Student: The target is the citrate lyase acyl carrier protein from Cetobacterium: MEIKVKAVAGTLESSDIYIILEPNTNGIELEMESVVMGQYGEDVKRVILESLEELGVTSAKIFVNDKGAIEPVIKSRIQTVVTRAAQQKFTWK

The starting antibody Fv, numbered sequentially along each chain, is: VH: QVQLVQSGAEVKKPGASVKVSCKAFGYNFANYQIHWVRQAPGQGLEWVGWILGDGRLTNYAQKFQGRVTMTRDTSISTAYMELSRLRSDDTAVYYCAREDSDTLSFDIWGQGTMVTVSS VL: DIQMTQSPSSVSASVGDRVTIACRASESIYTSLNWYQQRPGKAPQLLIYAASNLQSGVPSRFSGSGSGTDFTLTINSLQPEDFATYYCQQDKQFPETFGGGTKLEIK

Computed backbone of the complex, before any changes:
Amino acid sequence: MEIKVKAVAGTLESSDIYIILEPNTNGIELEMESVVMGQYGEDVKRVILESLEELGVTSAKIFVNDKGAIEPVIKSRIQTVVTRAAQQKFTWK
Amino acid sequence: QVQLVQSGAEVKKPGASVKVSCKAFGYNFANYQIHWVRQAPGQGLEWVGWILGDGRLTNYAQKFQGRVTMTRDTSISTAYMELSRLRSDDTAVYYCAREDSDTLSFDIWGQGTMVTVSS
Amino acid sequence: DIQMTQSPSSVSASVGDRVTIACRASESIYTSLNWYQQRPGKAPQLLIYAASNLQSGVPSRFSGSGSGTDFTLTINSLQPEDFATYYCQQDKQFPETFGGGTKLEIK
């Protein structure tokens, strides 16, 4: 899935994760801040990268500010931001 | 009511610094990004940069890199822009603007702060 | 950096006229374009976001169109309060950039 435009998802509130996604041509560039960096930083990073791979994102510049989001929240915010940045139309049926 | 109120006009000499403040009312300040935009007399709008709602990330236009610092103090709902090594072509009205979290557009603007740089 | 070019730089029109203002991006910005109105001596105000979506509280005589590199702001039935300068702005990527502005004068 091609990242076309800058998009954001999530909030800076406690237990959420804020994500800024931009187009990039040089693979995945991840910059991450987390209130749980020392204890869960590798887990948060793994979930982010796995979610991007599942969505087929091969090139993007990503900033993440995690305020203690659980894995389902991280996955949901990544899906939202990728959908917005790829300019995918919302389709159900 | 949601608003941004900026500090008053400043007159500075070349080589000095200026720090403009932008105080937010009526919304959860820490959850919204702040942009700074300037306008020289009789000229158009120029993006200076932005700061993340919790202050952990900034992005500055290249021409201001190294001379501008954006900060914020969430305890008093206030954002700041400091521009150093002022020169006459920095004379402008400086605006702060809130980025809407859904549209990324600038939905609320401060009233502007005139900064005059003269000998 | 993405350059935004507006035309015309100024336009004179009468109350009741239809006015069209153009904005061109130096590369595709898809629909990541916003329009602002700045009345003399005032801060800018958001009119249109994402190329064609009207901001809450903006009169329906304003409309936006376009995608890719070419965009248009249209004012139907011009009113005296529409005397202002209009700016386009891209938010596709950092650094965000503005067009040079179009000054609308009522003759």
């Amino acid at each position: 899935m091609e990242i076309k435009v800058k998009a954001v998802a999530g909030t800076l509130e406690s237990s959420d994760i804020y994500i800024i996604l931009e187009p990039n041509t040089n693979g995945i560039e991840l910059e991450m801040e987390s209130v749980v960096m020392g204890q869960y930083g590798e887990d948060v990073k793994r979930v982010i990268l796995e979610s991007l791979e599942e969505l087929g994102v091969t090139s993007a510049k990503i900033f993440v500010n995690d305020k203690g989001a659980i894995e389902p929240v991280i996955k949901s915010r990544i899906q939202t931001v990728v959908t917005r940045a790829a300019q995918q139309k919302f389709t159900w049926k | 009511q949601v608003q941004l109120v900026q500090s008053g006009a400043e007159v500075k000499k070349p080589g000095a610094s200026v720090k403009v403040s932008c105080k937010a009312f009526g919304y959860n300040f820490a959850n919204y990004q702040i942009h700074w935009v300037r306008q020289a007399p009789g000229q158009g709008l120029e993006w200076v940069g932005w700061i993340l709602g919790d202050g952990r990330l900034t992005n500055y236009a290249q021409k201001f890199q190294g001379r501008v610092t954006m900060t914020r103090d969430t305890s008093i709902s206030t954002a700041y822009m400091e521009l150093s090594r002022l020169r006459s072509d920095d004379t402008a009205v400086y605006y702060c603007a809130r980025e809407d979290s859904d549209t990324l557009s600038f939905d609320i603007w401060g009233q502007g702060t005139m900064v005059t740089v003269s000998s | 950096d993405i350059q935004m070019t507006q035309s015309p730089s100024s336009v004179s029109a009468s109350v009741g006229d239809r006015v069209t203002i153009a904005c061109r991006a130096s590369e595709s910005i898809y629909t990541s374009l916003n329009w602002y109105q700045q009345r003399p001596g005032k801060a800018p105000q958001l009119l249109i976001y994402a190329a064609s979506n009207l901001q809450s509280g903006v009169p329906s005589r304003f409309s936006g169109s376009g995608s890719g590199t070419d965009f248009t702001l249209t004012i139907n039935s011009l009113q005296p309060e529409d005397f202002a300068t209009y700016y386009c702005q891209q938010d596709k990527q950092f650094p965000e950039t503005f067009g040079g502005g179009t000054k609308l004068e009522i003759k």

How does it sit?

Tutor: Every structure and outcome here is a computed prediction, plausible but untested by experiment. Heavy-chain Trp50, Leu52 and Leu57 cover target Leu12, Tyr18, Ile20 and Phe63. Light-chain Lys92 pairs backbones with target Lys6, whose charge meets light-chain Glu96.

Student: Does heavy-chain G53F bind more tightly than the start?

Tutor: No, far less tightly, by prediction. Gly53 in CDR-H2 only grazes target Leu12, and with phenylalanine no reliable pose emerges. The loop probably lacks room for a ring.

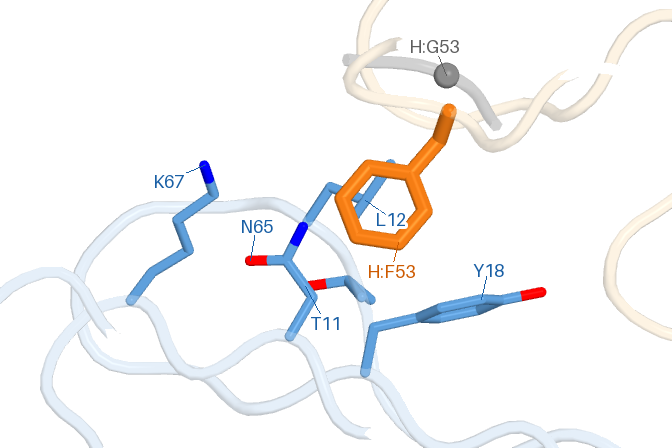
Heavy-chain G53F overlaid on the earlier pose, with the old residue gray, the new orange, and target residues, including Leu12 and Tyr18, blue. The close-ups each come from a single predicted structure, whose polar contacts are dashed; only those that persist from model to model count as bonds in the text.

Student: Would heavy-chain R56T with light-chain Q93F outcompete the start?

Tutor: No, it is expected to lose badly. Threonine cannot reproduce the arginine's salt bridge to target Glu33, while the glutamine only skims target Lys6 and Glu22. The candidate has no convincing placement, and either swap could be responsible.

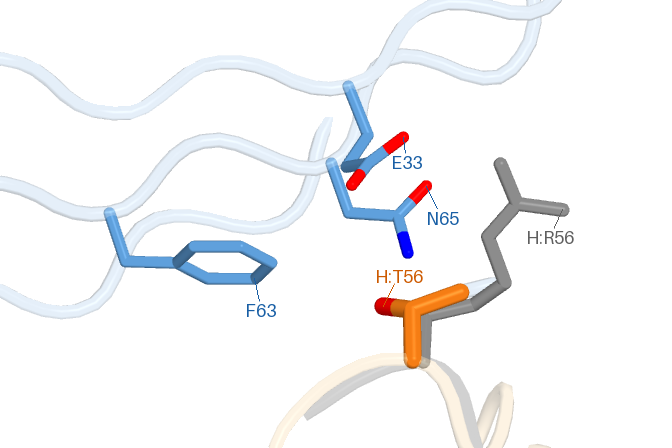
Heavy-chain R56T overlaid on the earlier pose near target Glu33.

Student: Summarise the binding consequence of heavy-chain N31G with light-chain Y30N.

Tutor: Greatly reduced predicted binding, with no dependable pose. The asparagine that hydrogen-bonds to target Glu13 goes, as does the tyrosine lying against target Lys4, Val5 and Gln87.

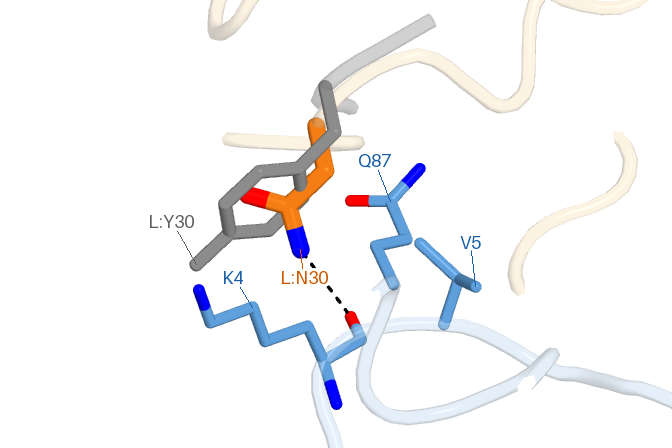
Light-chain Y30N beside target Lys4, Val5 and Gln87.

Student: After heavy-chain L57W and S101N, does the binder attach better?

Tutor: Yes, it is predicted to, and this becomes the running best. Trp57 trades target Phe63 for Glu31 through Glu33, Val64 and Asn65. Where serine brushed target Val8, Asn101 hydrogen-bonds to target Tyr18. Heavy-chain Glu99 gains a salt bridge to target Lys6, although heavy-chain Asp54 and Arg56 lose polar links. Neither swap alone gets the credit.

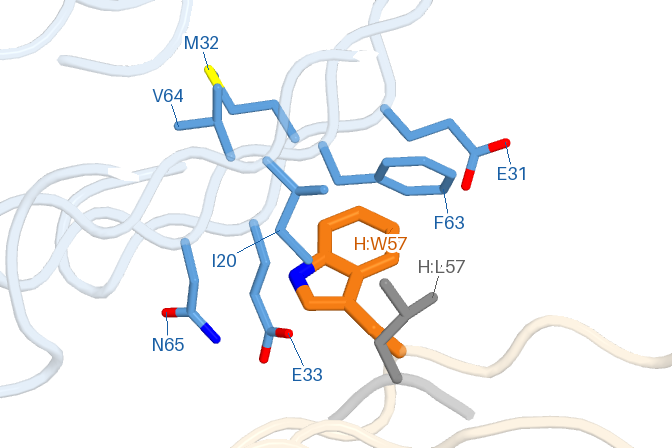
Heavy-chain L57W among target Glu31, Glu33 and Phe63.

Student: Does heavy-chain G55H with light-chain Y30W bind more tightly than the running best?

Tutor: No, about as tightly in the model, so neither stays. Glycine lies near target Glu33 and Asn65, and histidine finds no lasting partner. Tryptophan loses target Gln87 but still covers Lys4 and Val5, suggesting either aromatic ring serves.

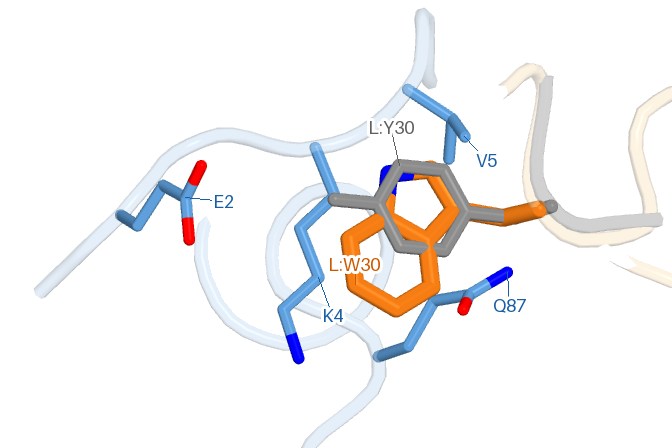
Light-chain Y30W beside target Lys4, Val5 and Gln87.

Student: Would heavy-chain N31T with Q33I outcompete the running best?

Tutor: No, it is predicted to lose. Thr31 settles against target Leu12 and Ile33 against target Ile20, but the glutamine's hydrogen bond to target Tyr18 disappears. The added packing may not repay that loss.

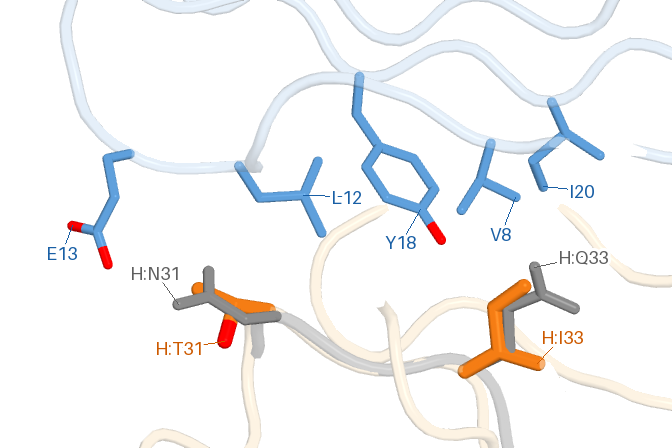
Heavy-chain N31T and Q33I near target Leu12, Tyr18 and Ile20.

Student: What is the consequence of heavy-chain W57L with light-chain D91N?

Tutor: Greatly enhanced predicted binding, and both swaps join the running best. The restored leucine returns to target Phe63 while touching Glu31 and Glu33. Asn91, like the aspartate, hardly reaches target Lys6, so its contacts explain little. Removing a poorly paired charge may help, but the two effects cannot be separated.

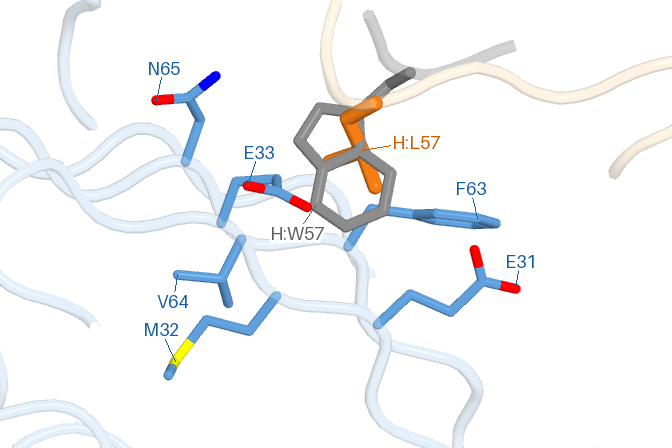
Heavy-chain W57L among target Glu31, Glu33 and Phe63.

Student: Does the binder attach better after heavy-chain D54G?

Tutor: Yes, modelled attachment improves, and the swap is kept. In the preceding design the aspartate only skirts target Asn65 and Lys67, whereas glycine hydrogen-bonds to Lys67 through its backbone. The heavy-chain Leu57 backbone also gains a bond to target Glu33. Glycine's flexibility perhaps lets CDR-H2 settle.

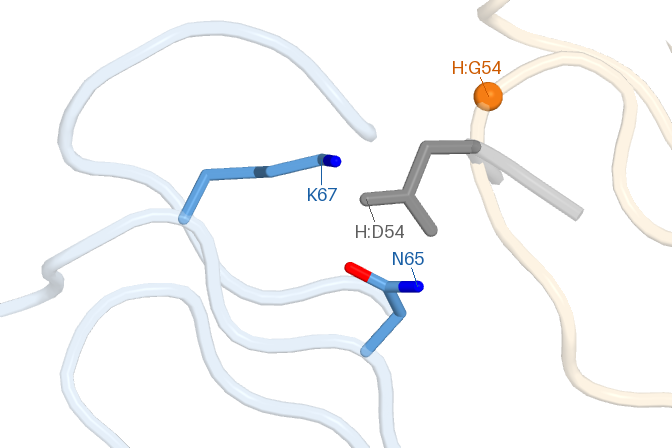
Heavy-chain D54G near target Asn65 and Lys67.

Student: Does light-chain Q93E tighten binding?

Tutor: No, computed binding is about the same, so glutamine stays. It rests on target Glu22, while glutamate merely brushes Glu22 and Pro23. That packing seems dispensable.

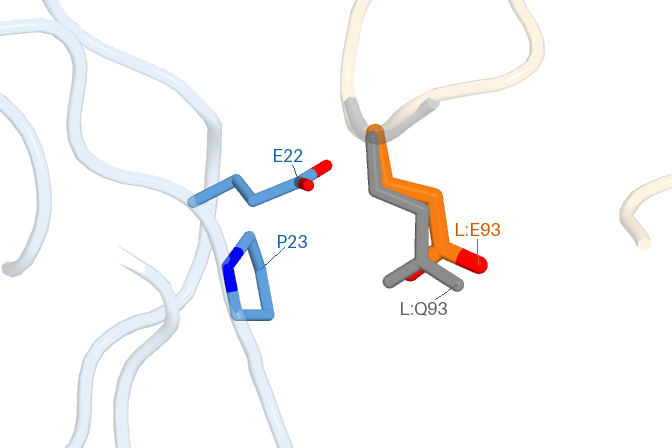
Light-chain Q93E beside target Glu22 and Pro23.

Student: Would light-chain K92E outcompete the running best?

Tutor: No, it is expected to lose. Glutamate keeps the backbone bond with target Lys6 and the contact with Val5, but lets go of Pro23. A negative charge may also be unwelcome near target Glu22.

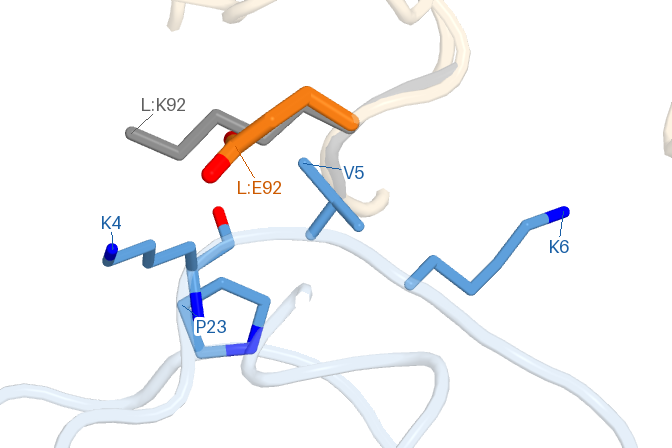
Light-chain K92E near target Val5, Lys6 and Pro23.

Student: Summarise the effect of heavy-chain Q33F with light-chain K92F.

Tutor: Sharply reduced predicted binding, without a trustworthy pose. Phenylalanine cannot supply the glutamine's hydrogen bond to target Tyr18, and the other ring replaces a flexible lysine along target Val5 and Pro23. Either might crowd the interface.

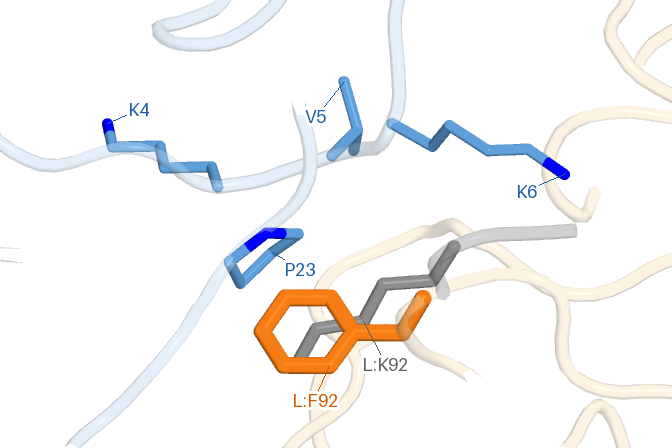
Light-chain K92F near target Val5, Lys6 and Pro23.

Student: With heavy-chain R56G and light-chain N91S, does it attach better?

Tutor: No, about as before by prediction, and neither is kept. Arg56 by now holds target Glu33 through its backbone, which glycine does too. Serine, like asparagine, scarcely meets target Lys6.

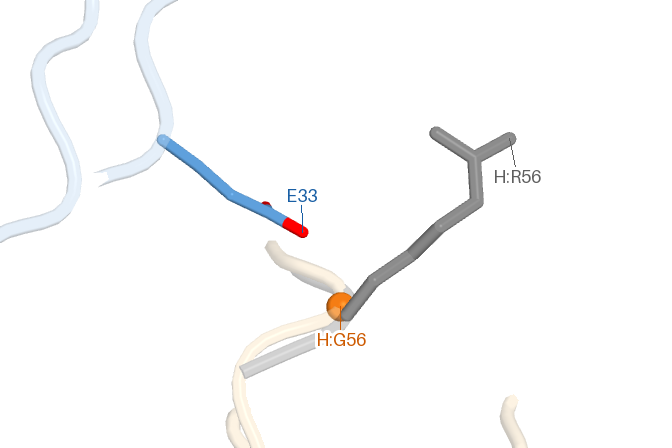
Heavy-chain R56G beside target Glu33.

Student: Does heavy-chain E99W with light-chain S32F bind more tightly?

Tutor: No, less tightly in the model. Tryptophan reaches target Val8, and phenylalanine covers target Val5 and Gln87 where serine made little contact. However, the glutamate's salt bridge to target Lys6 goes, and heavy-chain Leu104 leaves target Val8. Those losses probably outweigh the gains.

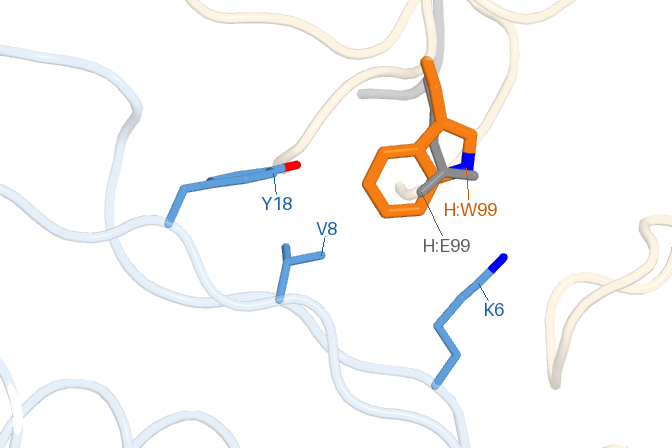
Heavy-chain E99W among target Lys6, Val8 and Tyr18.

Student: Would light-chain Q93W outcompete the running best?

Tutor: Plausibly not; the predictions look evenly matched, so glutamine remains. Tryptophan extends the contact from target Glu22 to Pro23 and Thr25, but covering more surface brings no evident benefit here.

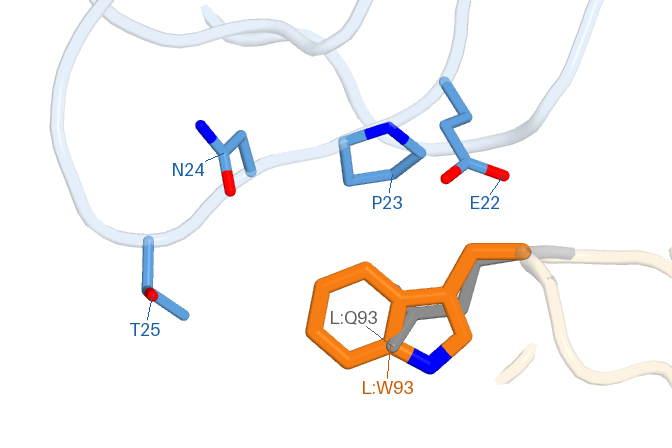
Light-chain Q93W beside target Glu22, Pro23 and Thr25.

Student: What does heavy-chain N31F do to binding?

Tutor: Predicted binding is essentially unaltered, and the swap is dropped. The hydrogen bond to target Glu13 gives way to a ring against Leu12 and Glu13, apparently an even trade.

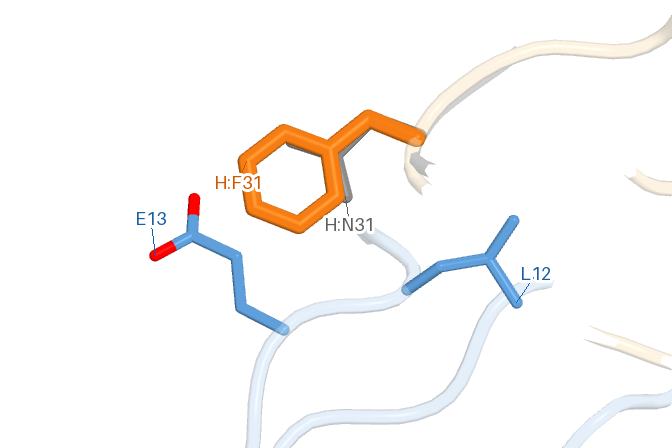
Heavy-chain N31F beside target Leu12 and Glu13.

Student: After light-chain S32F and K92Q, does the candidate attach better?

Tutor: No, it is predicted to attach less well. Phenylalanine leans on target Val5 more than serine does. Glutamine keeps the backbone pairing and adds a bond to the target Lys4 backbone, but loses target Pro23, while light-chain Gln93 leaves target Glu22. CDR-L3 may sit less snugly.

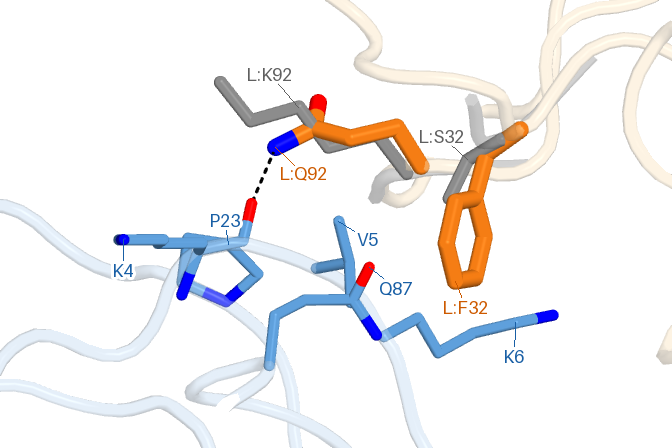
Light-chain K92Q and S32F near target Lys4, Val5 and Pro23.

Student: Does light-chain E96D bind more tightly than the running best?

Tutor: No, about as tightly, as modelled, so glutamate stays. The shorter aspartate still forms the salt bridge with target Lys6, suggesting that either acid suits this CDR-L3 position.

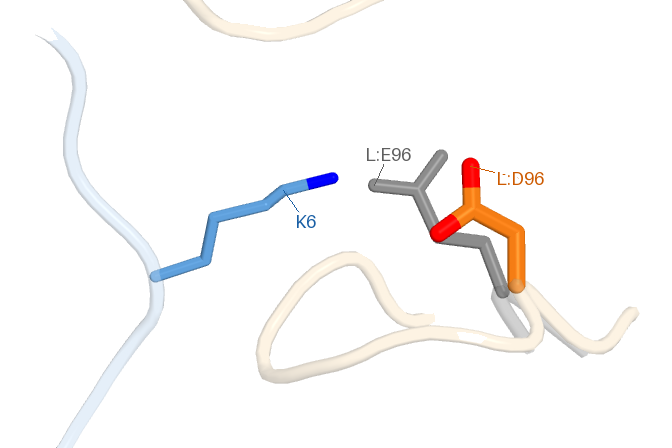
Light-chain E96D beside target Lys6.

Student: Would heavy-chain N31V with light-chain K92Q outcompete the running best?

Tutor: No, it is predicted to lose heavily, and neither swap is kept. Valine forfeits the hydrogen bond to target Glu13 with little packing in return, and glutamine again exchanges target Pro23 for Lys4. Both may contribute, though the contacts hardly explain so large a drop.

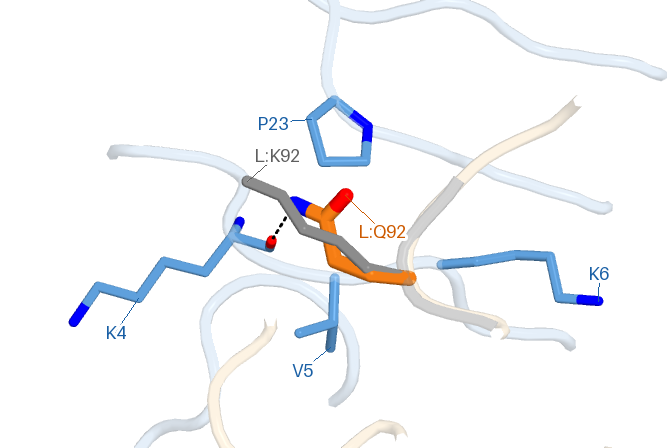
Light-chain K92Q near target Lys4, Lys6 and Pro23.

Student: Which candidate is best overall?

Tutor: The one with heavy-chain D54G and S101N and light-chain D91N, predicted to bind far better than the start: VH: QVQLVQSGAEVKKPGASVKVSCKAFGYNFANYQIHWVRQAPGQGLEWVGWILGGGRLTNYAQKFQGRVTMTRDTSISTAYMELSRLRSDDTAVYYCAREDNDTLSFDIWGQGTMVTVSS VL: DIQMTQSPSSVSASVGDRVTIACRASESIYTSLNWYQQRPGKAPQLLIYAASNLQSGVPSRFSGSGSGTDFTLTINSLQPEDFATYYCQQNKQFPETFGGGTKLEIK

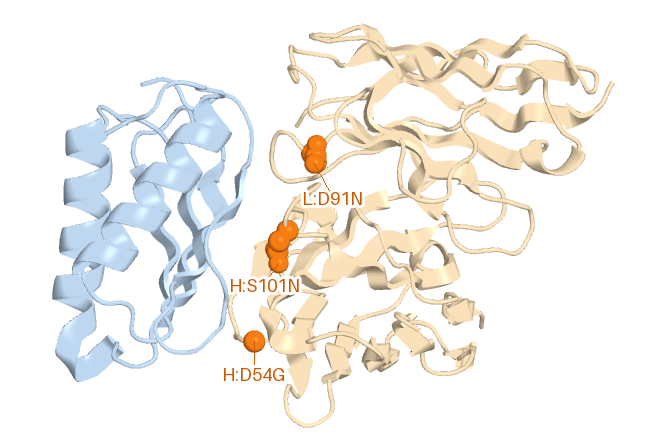
The final complex, target pale blue and binder pale orange, with side chains that differ from the start as orange spheres.

Student: What does this target want from a binder?

Tutor: The predictions favor hydrophobic heavy-chain Trp50, Leu52, Leu57 and Leu104 and light-chain Phe94 over the target's strands, with an aromatic at light-chain 30. They favor amides at heavy-chain 33 and 101 for target Tyr18, and acids at heavy-chain 99 and light-chain 96 for target Lys6. They also prefer glycine at heavy-chain 53 and 54, a small neutral residue at light-chain 91 and lysine at light-chain 92. They argue against a ring at heavy-chain 53, an acid at light-chain 92, and trading the polar partners of target Tyr18 and Lys6 for greasy bulk.